# Editing an antibody against an Lrp/AsnC family regulator

The target is an Lrp/AsnC family transcriptional regulator from a Bacillota bacterium.

Target sequence: MGLRAYFLLKVKSETGRDDLRNGVLELEEIPDVDYVEPVAGAFDLVVMTETPSSLEEITAKIAGLPWVDNFTTLRVVDLFDRQTPYPGEGA

Starting antibody Fv, numbered sequentially along each chain: VH: DVQLQESGPSLVKPSQTLSLTCSVTGDSVTSDLWSWIRKFPGNRLEYMGYVSRIGKTHYNPSLKSRISITRDTSKNQYYLDLNSVTTEDTATYYCANGSLEYWGQGTLVTVSA VL: DIVLTQSPATLSVTPGNSVSLSCRASQSVSTYLHWYQQKSHESPRLLIKAASTLESGIPSRFSGSGSGTDFTLSINSVETEDFGMYFCQQSMSFPLTFGGGTKLEIK

The predicted pose of the binder on its target:
């Protein structure tokens, strides 16, 4: 039941560059967070998460960050039963 | 057809480090979360922690200062190190994937002088 | 940590009869509650995931119900291979925790 999700964050408009950098570091210290990517466009940060538990804890942590304006959550789905790089050769 | 198999010593002396290996076949150790769980005498199960798809770890706070989970992607294995063991660490140790759907057979480790 | 309390500790049943096993959580786990069977000298076997979803390959005589804090595993017409330990496990919050188990034994 491991859950993978992307959180697409918009930061508050008053967030300066130093505050954004500190926010990224804060996110990266959360065990469930695999990486944080600053982006341009409709969102400001892409946060990839993975957890053996529900997404409620990580969602609450992100929602509680005062520098985050809002976010959209995308749950990763498995469209294919893809095994490791060796399934065809190991078979 | 994911399979997991624990290996390591069955007897460890107090104050030493308990070290176990989980060998994974049928899937890559980089494709899932990989967990360690233990079952004490008396049927109490304890989730110990996991290593993530990218190698980050998350440990049960009850074990944080003593536990280390690592992996070797070239051998498709991940490992448990539990430091400074006491007789209270005597248990059957299991490796499992993140959803706890696939489990190894378990290995009994006895901590005794 | 979320504490899961299973009852009864032991259930004695004659094969062919039906039983229900209880799991109660110290706080809401929504539907992030799973049931395992463990026979002597074997690893846990997942039976029910997400409170009520039967795992592939598990006989339909097993079913699960509940949400929040109160959950039930039901076994219709118990068979001799069903005897052993049953554990509930929550995945609502880290660390994952297990109930103390119910031993299902022949009457």
């Amino acid at each position: 039941m491991g859950l993978r999700a992307y959180f697409l964050l918009k930061v508050k408009s008053e967030t300066g560059r130093d505050d954004l950098r500190n926010g990224v570091l804060e996110l990266e210290e959360i065990p469930d967070v695999d990486y944080v990517e600053p982006v341009a466009g409709a969102f400001d940060l892409v946060v990839m998460t993975e957890t053996p538990s529900s997404l409620e804890e990580i969602t609450a942590k992100i929602a509680g960050l005062p520098w985050v304006d809002n976010f959209t959550t995308l749950r990763v789905v498995d469209l294919f039963d893809r095994q490791t790089p060796y399934p065809g050769e190991g078979a | 057809d994911v399979q997991l198999q624990e290996s390591g010593p069955s007897l460890v002396k107090p104050s030493q480090t308990l070290s176990l290996t989980c060998s994974v076949t049928g899937d890559s150790v980089t494709s899932d979360l990989w967990s360690w769980i233990r079952k004490f005498p008396g049927n109490r199960l304890e989730y110990m922690g996991y290593v993530s798809r990218i190698g980050k770890t998350h440990y049960n706070p009850s074990l944080k200062s003593r536990i280390s989970i690592t992996r070797d992607t070239s051998k498709n294995q991940y490992y448990l190190d539990l430091n400074s063991v006491t007789t209270e660490d005597t248990a059957t140790y299991y490796c499992a994937n993140g959803s706890l759907e696939y489990w190894g057979q378990g290995t009994l480790v006895t901590v005794s002088a | 940590d979320i504490v899961l309390t299973q009852s009864p500790a032991t259930l004695s049943v004659t094969p062919g009869n039906s039983v229900s096993l209880s799991c109660r959580a110290s706080q809401s786990v929504s539907t992030y509650l799973h049931w395992y069977q463990q026979k002597s000298h074997e690893s846990p076997r997942l039976l029910i995931k997400a409170a009520s979803t039967l795992e592939s390959g598990i006989p339909s005589r097993f079913s699960g119900s509940g949400s929040g804090t109160d959950f039930t595993l039901s076994i219709n017409s118990v068979e001799t291979e069903d005897f052993g330990m049953y554990f509930c496990q929550q995945s609502m919050s880290f660390p994952l925790t297990f109930g103390g188990g119910t031993k299902l034994e022949i009457k």

Every structure and binding change described here comes from a computed prediction, and none is measured.

## 1. What does VL F94W do in CDR-L3?

It is predicted to be advantageous, and the variant becomes the template for further edits. Phenylaniline's larger cousin keeps the backbone hydrogen bond to target E57, but gives up the old ring's packing on target P52. VH S99 also stops packing on target M1. These contacts do not explain the gain.

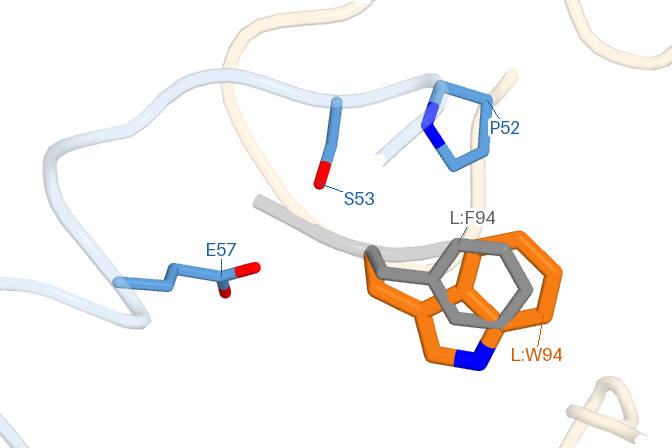
VL F94W near target P52, S53 and E57, with the old side chain gray, the new one orange and the target blue. Only one of the repeated predictions is pictured each time, with dashes for its possible hydrogen bonds; some don't hold up in repeat predictions, and the text doesn't count them.

## 2. How do VH S52T and VL Y32N fare together?

The pair is expected to reduce affinity, so the template stays. VH S52 has no steady contact, and threonine only grazes target D34 and E50. In CDR-L1, the tyrosine packs on target S54, which the smaller asparagine hardly reaches. Some hydrogen bonds form elsewhere, but VL W94 loses its bond to target E57. The lost ring may matter, though neither edit is tested alone.

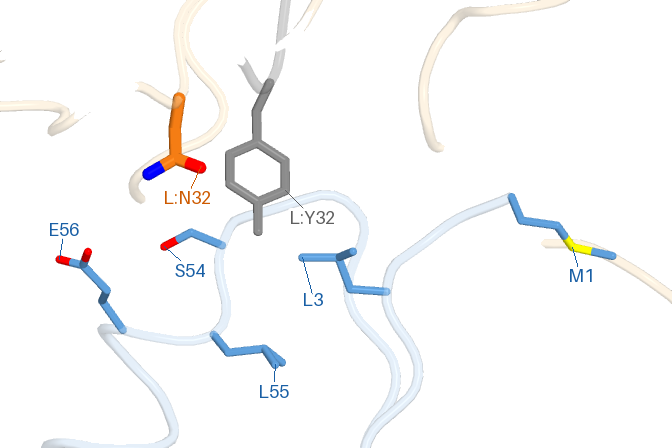
VL Y32N beside target S54, L55 and E56.

## 3. What follows from VH L33V with VL L96Y?

This combination is predicted to be severely damaging and is dropped. In the template, VH L33 in CDR-H1 packs on target E50 and P52, while VL L96 in CDR-L3 rests on target P52 and S53. The variant cannot be placed reliably, so its contacts are unknown. Shortening one leucine and enlarging the other may spoil the fit around the proline.

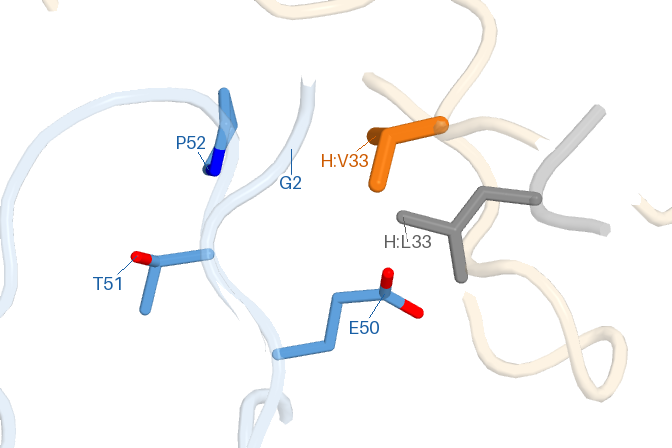
VH L33V with target E50, T51 and P52.

## 4. What about VH H58I and VL H34F?

Predicted affinity falls, and neither edit is kept. At VH 58 in CDR-H2, isoleucine packs on target P31 just as histidine does. VL 34 has no steady target contact with either side chain. Both edits replace a polar ring with a hydrophobic group, but the contacts leave the loss unexplained.

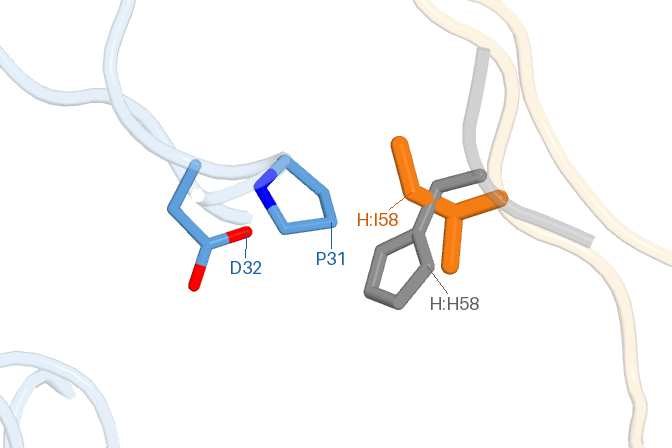
VH H58I next to target P31 and D32.

## 5. How does CDR-H2 respond to VH I54Y and H58Y?

The two tyrosines are expected to reduce affinity sharply, and the template stands. VH Y54 retains the packing on target D34 and adds M48. VH Y58 stays on target P31, packs on D32 and hydrogen bonds to its backbone. However, the pose shifts, and VH K56 loses its packing on target P31 and its bond to the I30 backbone. The rings may gain their contacts at the expense of the overall fit.

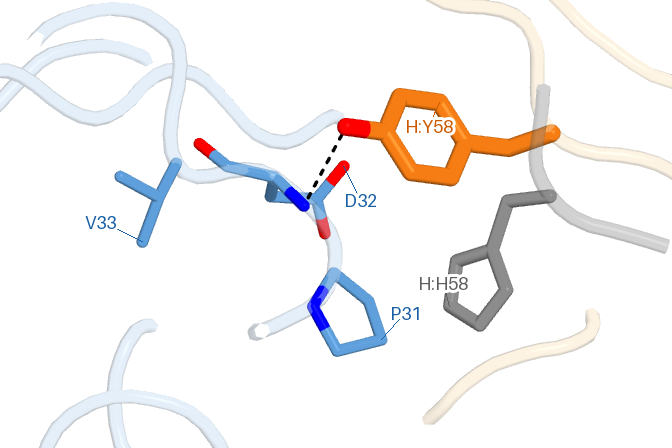
VH H58Y with target P31, D32 and V33.

## 6. What happens with VH L33G?

Removing this side chain is predicted to be damaging, so leucine stays. Where leucine packs on target E50 and P52, glycine only brushes E50. The antibody shifts, VH Y50 trades its hydrogen bond to target D32 for one to E50, and VL L96 leaves target P52. The leucine probably helps seat both chains on this loop.

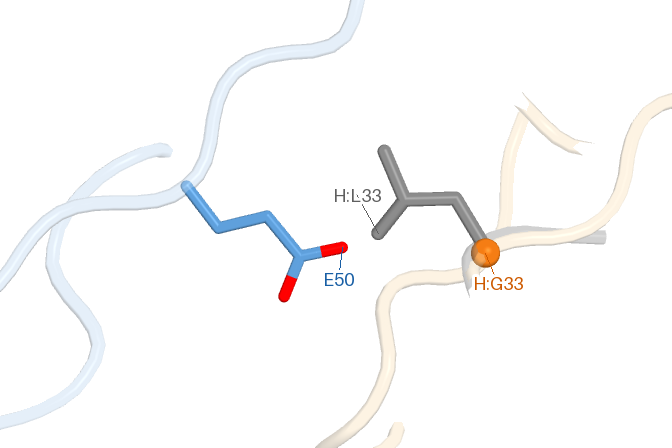
VH L33G near target E50, with the old binder overlaid on the new pose.

## 7. What does VH S99D bring to CDR-H3?

The edit is predicted to be tolerated, with no real gain, and is not adopted. Serine has no steady contact in this template, whereas aspartate packs on target M1 and hydrogen bonds to its backbone. Burying a charged group costs hydration, which may offset the new bond.

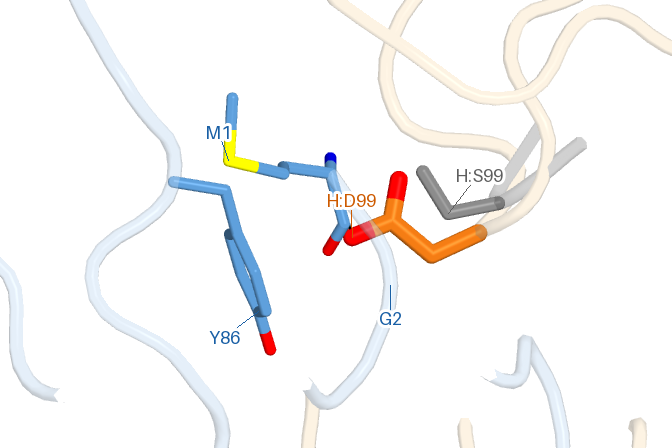
VH S99D near target M1, G2 and Y86.

## 8. How do VH S52A and VL S91T compare with the template?

Together they are expected to reduce affinity and are set aside. Neither serine nor alanine at VH 52 engages the target steadily. In CDR-L3, VL T91 preserves the backbone-to-backbone hydrogen bond with target S54 and adds packing on S53. Nothing in these contacts accounts for the decline.

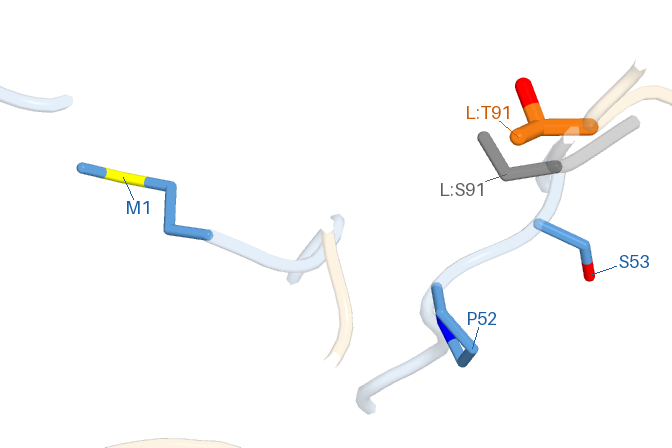
VL S91T with target M1, P52 and S53.

## 9. What comes of VL S93G with L96W?

A large predicted loss of affinity follows, and the template is unchanged. VL S93 only skims target S53 and E57, while VL L96 packs on target P52 and S53. No dependable pose emerges for the variant. As in variant 3, an aromatic replaces VL L96, which suggests limited room there, although both variants carry a second edit.

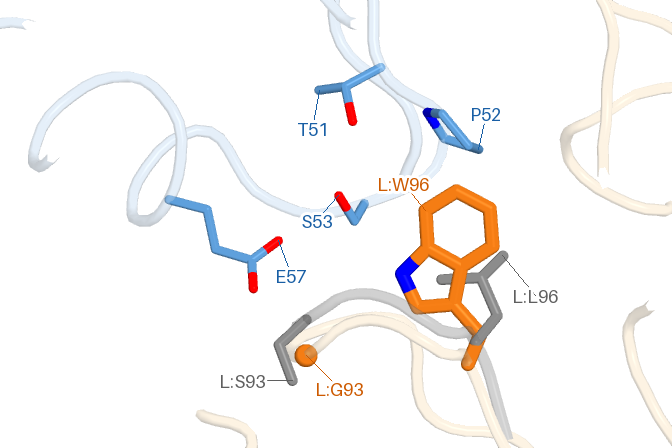
VL L96W and S93G near target T51, P52, S53 and E57, with the variant overlaid on the template's pose.

## 10. Does the isomer swap VH L33I matter?

It is predicted to be damaging, and leucine is retained. Isoleucine still packs on target E50, but touches T51 in place of P52. The two side chains are the same size, so shape is the likely cause: branching close to the backbone may keep isoleucine off the proline.

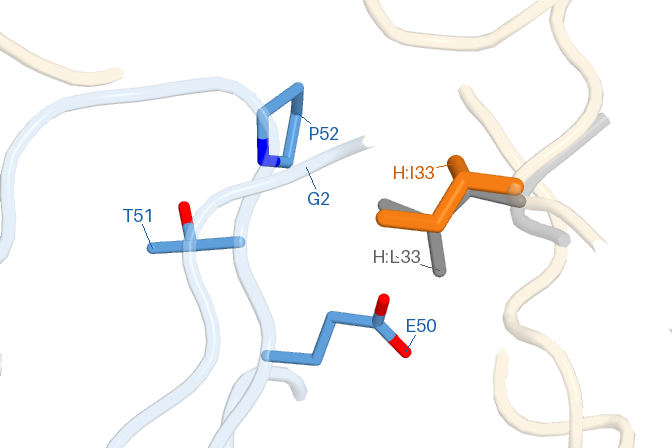
VH L33I with target E50, T51 and P52.

## 11. What is the effect of VH Y102F?

Expected affinity is essentially unchanged, so the tyrosine stays. Neither ring at this CDR-H3 position contacts the target steadily, and the hydroxyl appears to contribute little.

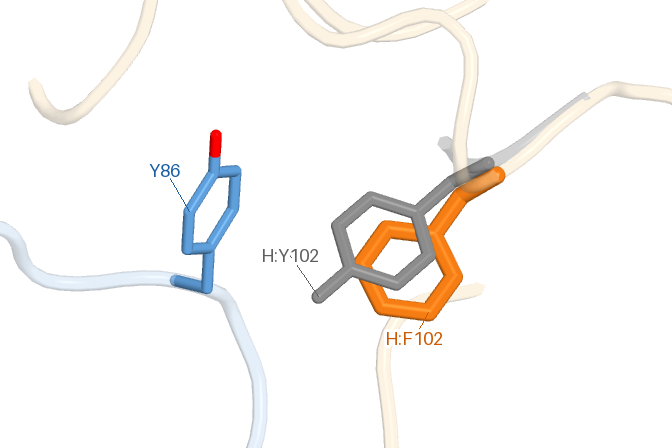
VH Y102F and target Y86, with the old binder overlaid on the new pose.

## 12. Where do VH L33M and S52K lead?

They are expected to enhance affinity, and this variant is the new template. Methionine, long and unbranched, keeps leucine's packing on target E50 and P52 and adds T51. At VH 52 in CDR-H2, where serine has no steady partner, lysine forms a salt bridge with target D34, packs on E50 and hydrogen bonds to the backbones of P31, D32 and E50. VH R53 gains a backbone bond with target E50, while VH Y50 loses its bond to target D32.

A long, positive side chain plausibly suits this acidic, carbonyl-lined patch, which threonine only grazes and alanine misses. Still, the gain belongs to the pair.

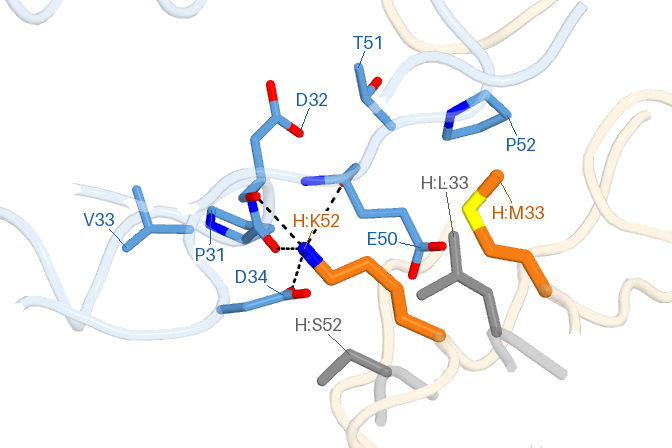
VH L33M and S52K with target P31 to D34 and E50 to P52.

## 13. What does VH S31H change in CDR-H1?

The substitution is predicted to be tolerated but is not carried forward. Histidine packs on target Q83, where serine has no steady contact. This peripheral touch seems to add little.

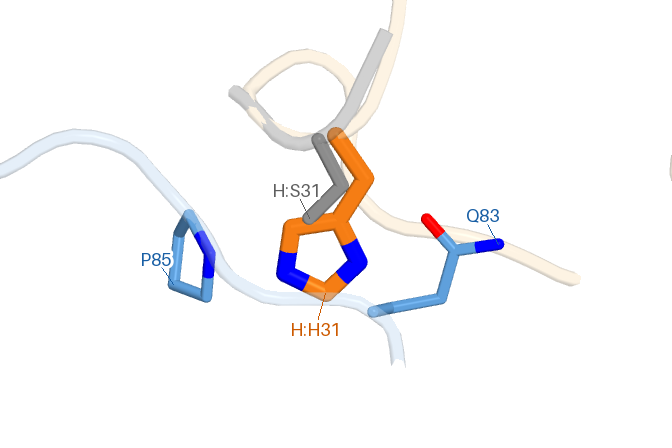
VH S31H near target Q83 and P85.

## 14. What happens when VH Y50G accompanies R53T?

This CDR-H2 pair is predicted to be damaging, and the template holds. Glycine removes the tyrosine's packing on target P52, although VH H58 and VL W94 now reach that proline. Threonine still packs on and hydrogen bonds to target E50, and it avoids arginine's like charge near target R4, but the salt bridge with E50 is gone. VH K56 also loses its bonds to the target E28 and I30 backbones. Any of these losses could contribute.

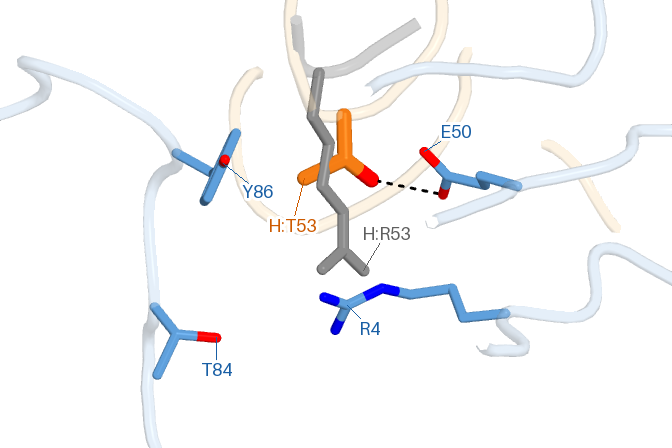
VH R53T with target R4, E50, T84 and Y86.

## 15. And VH S99A?

Alanine is predicted to be tolerated, leaving the template as it is. Serine packs on target M1 in the current template, and alanine does likewise. Taken with the aspartate variant, this suggests little preference among small side chains here.

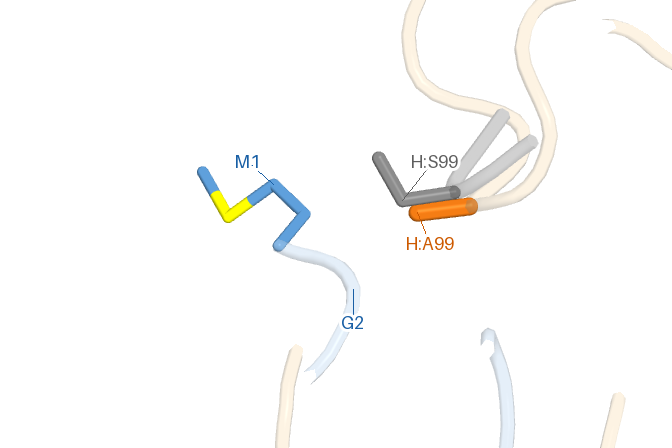
VH S99A beside target M1 and G2.

## 16. What do VH I54M and VL M92L do together?

The combination is predicted to be advantageous and becomes the template. VH M54 keeps isoleucine's packing on target D34 and extends to Y35 and M48, all strand residues. A flexible chain may settle here more easily than the rigid tyrosine of variant 5. In CDR-L3, VL L92 keeps methionine's backbone hydrogen bond with target S54 and its packing on E56. The added contacts are at VH 54, but neither edit is isolated.

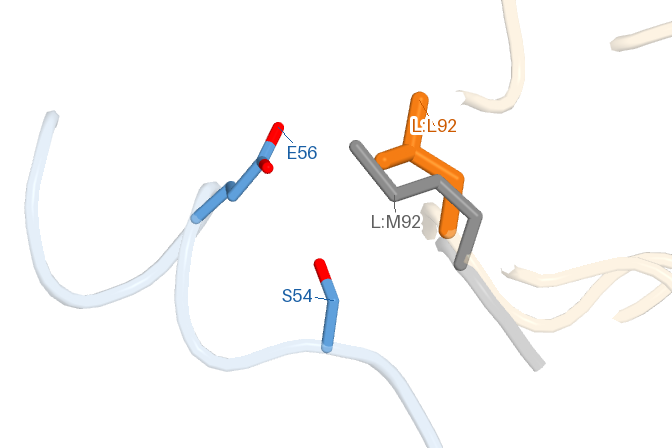
VL M92L with target S54 and E56.

## 17. What results from VH M33G with G98A?

The variant is expected to reduce affinity and is not kept. Methionine's packing across target E50, T51 and P52 dwindles to a faint touch on E50. In CDR-H3, VH A98 only grazes target P52, as glycine does. Since glycine at VH 33 alone is also unfavorable in variant 6, the missing side chain is the likelier cause.

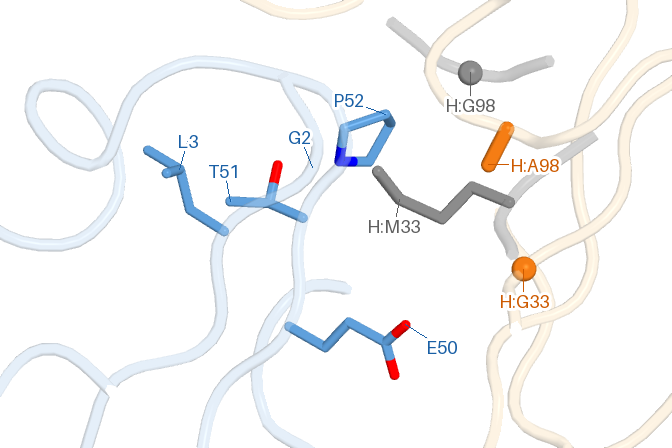
VH M33G and G98A near target E50, T51 and P52.

## What does this target want from a binder?

Variant 16 is the best overall, carrying VH L33M, S52K and I54M with VL M92L and F94W. Its interface is modelled with confidence, and its predicted binding is far better than that of the starting antibody.

Final sequence: VH: DVQLQESGPSLVKPSQTLSLTCSVTGDSVTSDMWSWIRKFPGNRLEYMGYVKRMGKTHYNPSLKSRISITRDTSKNQYYLDLNSVTTEDTATYYCANGSLEYWGQGTLVTVSA VL: DIVLTQSPATLSVTPGNSVSLSCRASQSVSTYLHWYQQKSHESPRLLIKAASTLESGIPSRFSGSGSGTDFTLSINSVETEDFGMYFCQQSLSWPLTFGGGTKLEIK

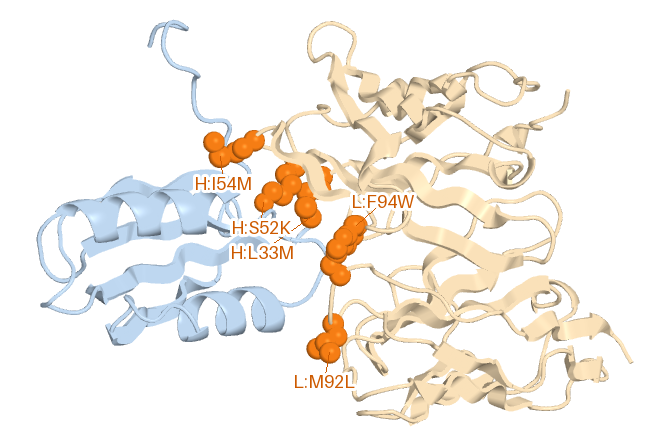
The final complex, with the target pale blue, the binder pale orange and the side chains that differ from the start as orange spheres.

The predictions favor close packing around target P52, supplied by VH M33, VH Y50 and VL L96. VH 33 appears to need a long hydrophobic side chain, such as leucine or methionine, with no branch next to the backbone.

For the acidic surface, they favor long, positive side chains in CDR-H2: VH K52 at target D34, VH R53 at target E50, and VH K56 along the backbone of target E28, I30 and V33. Beside these, flexible VH M54 covers target D34, Y35 and M48, and VH H58 rests on target P31.

VL S91, L92 and W94 hold target S54 and E57 through backbone hydrogen bonds, with tryptophan preferred over phenylalanine at VL 94, while VL Y32 packs on target S54. The edits tried at VH 31, 99 and 102 make little difference.

The predictions argue against glycine or isoleucine at VH 33. On the weaker evidence of paired edits, they also disfavor aromatics at VL 96, tyrosines at VH 54 and 58 together, and shrinking VH Y50, VH R53 or VL Y32.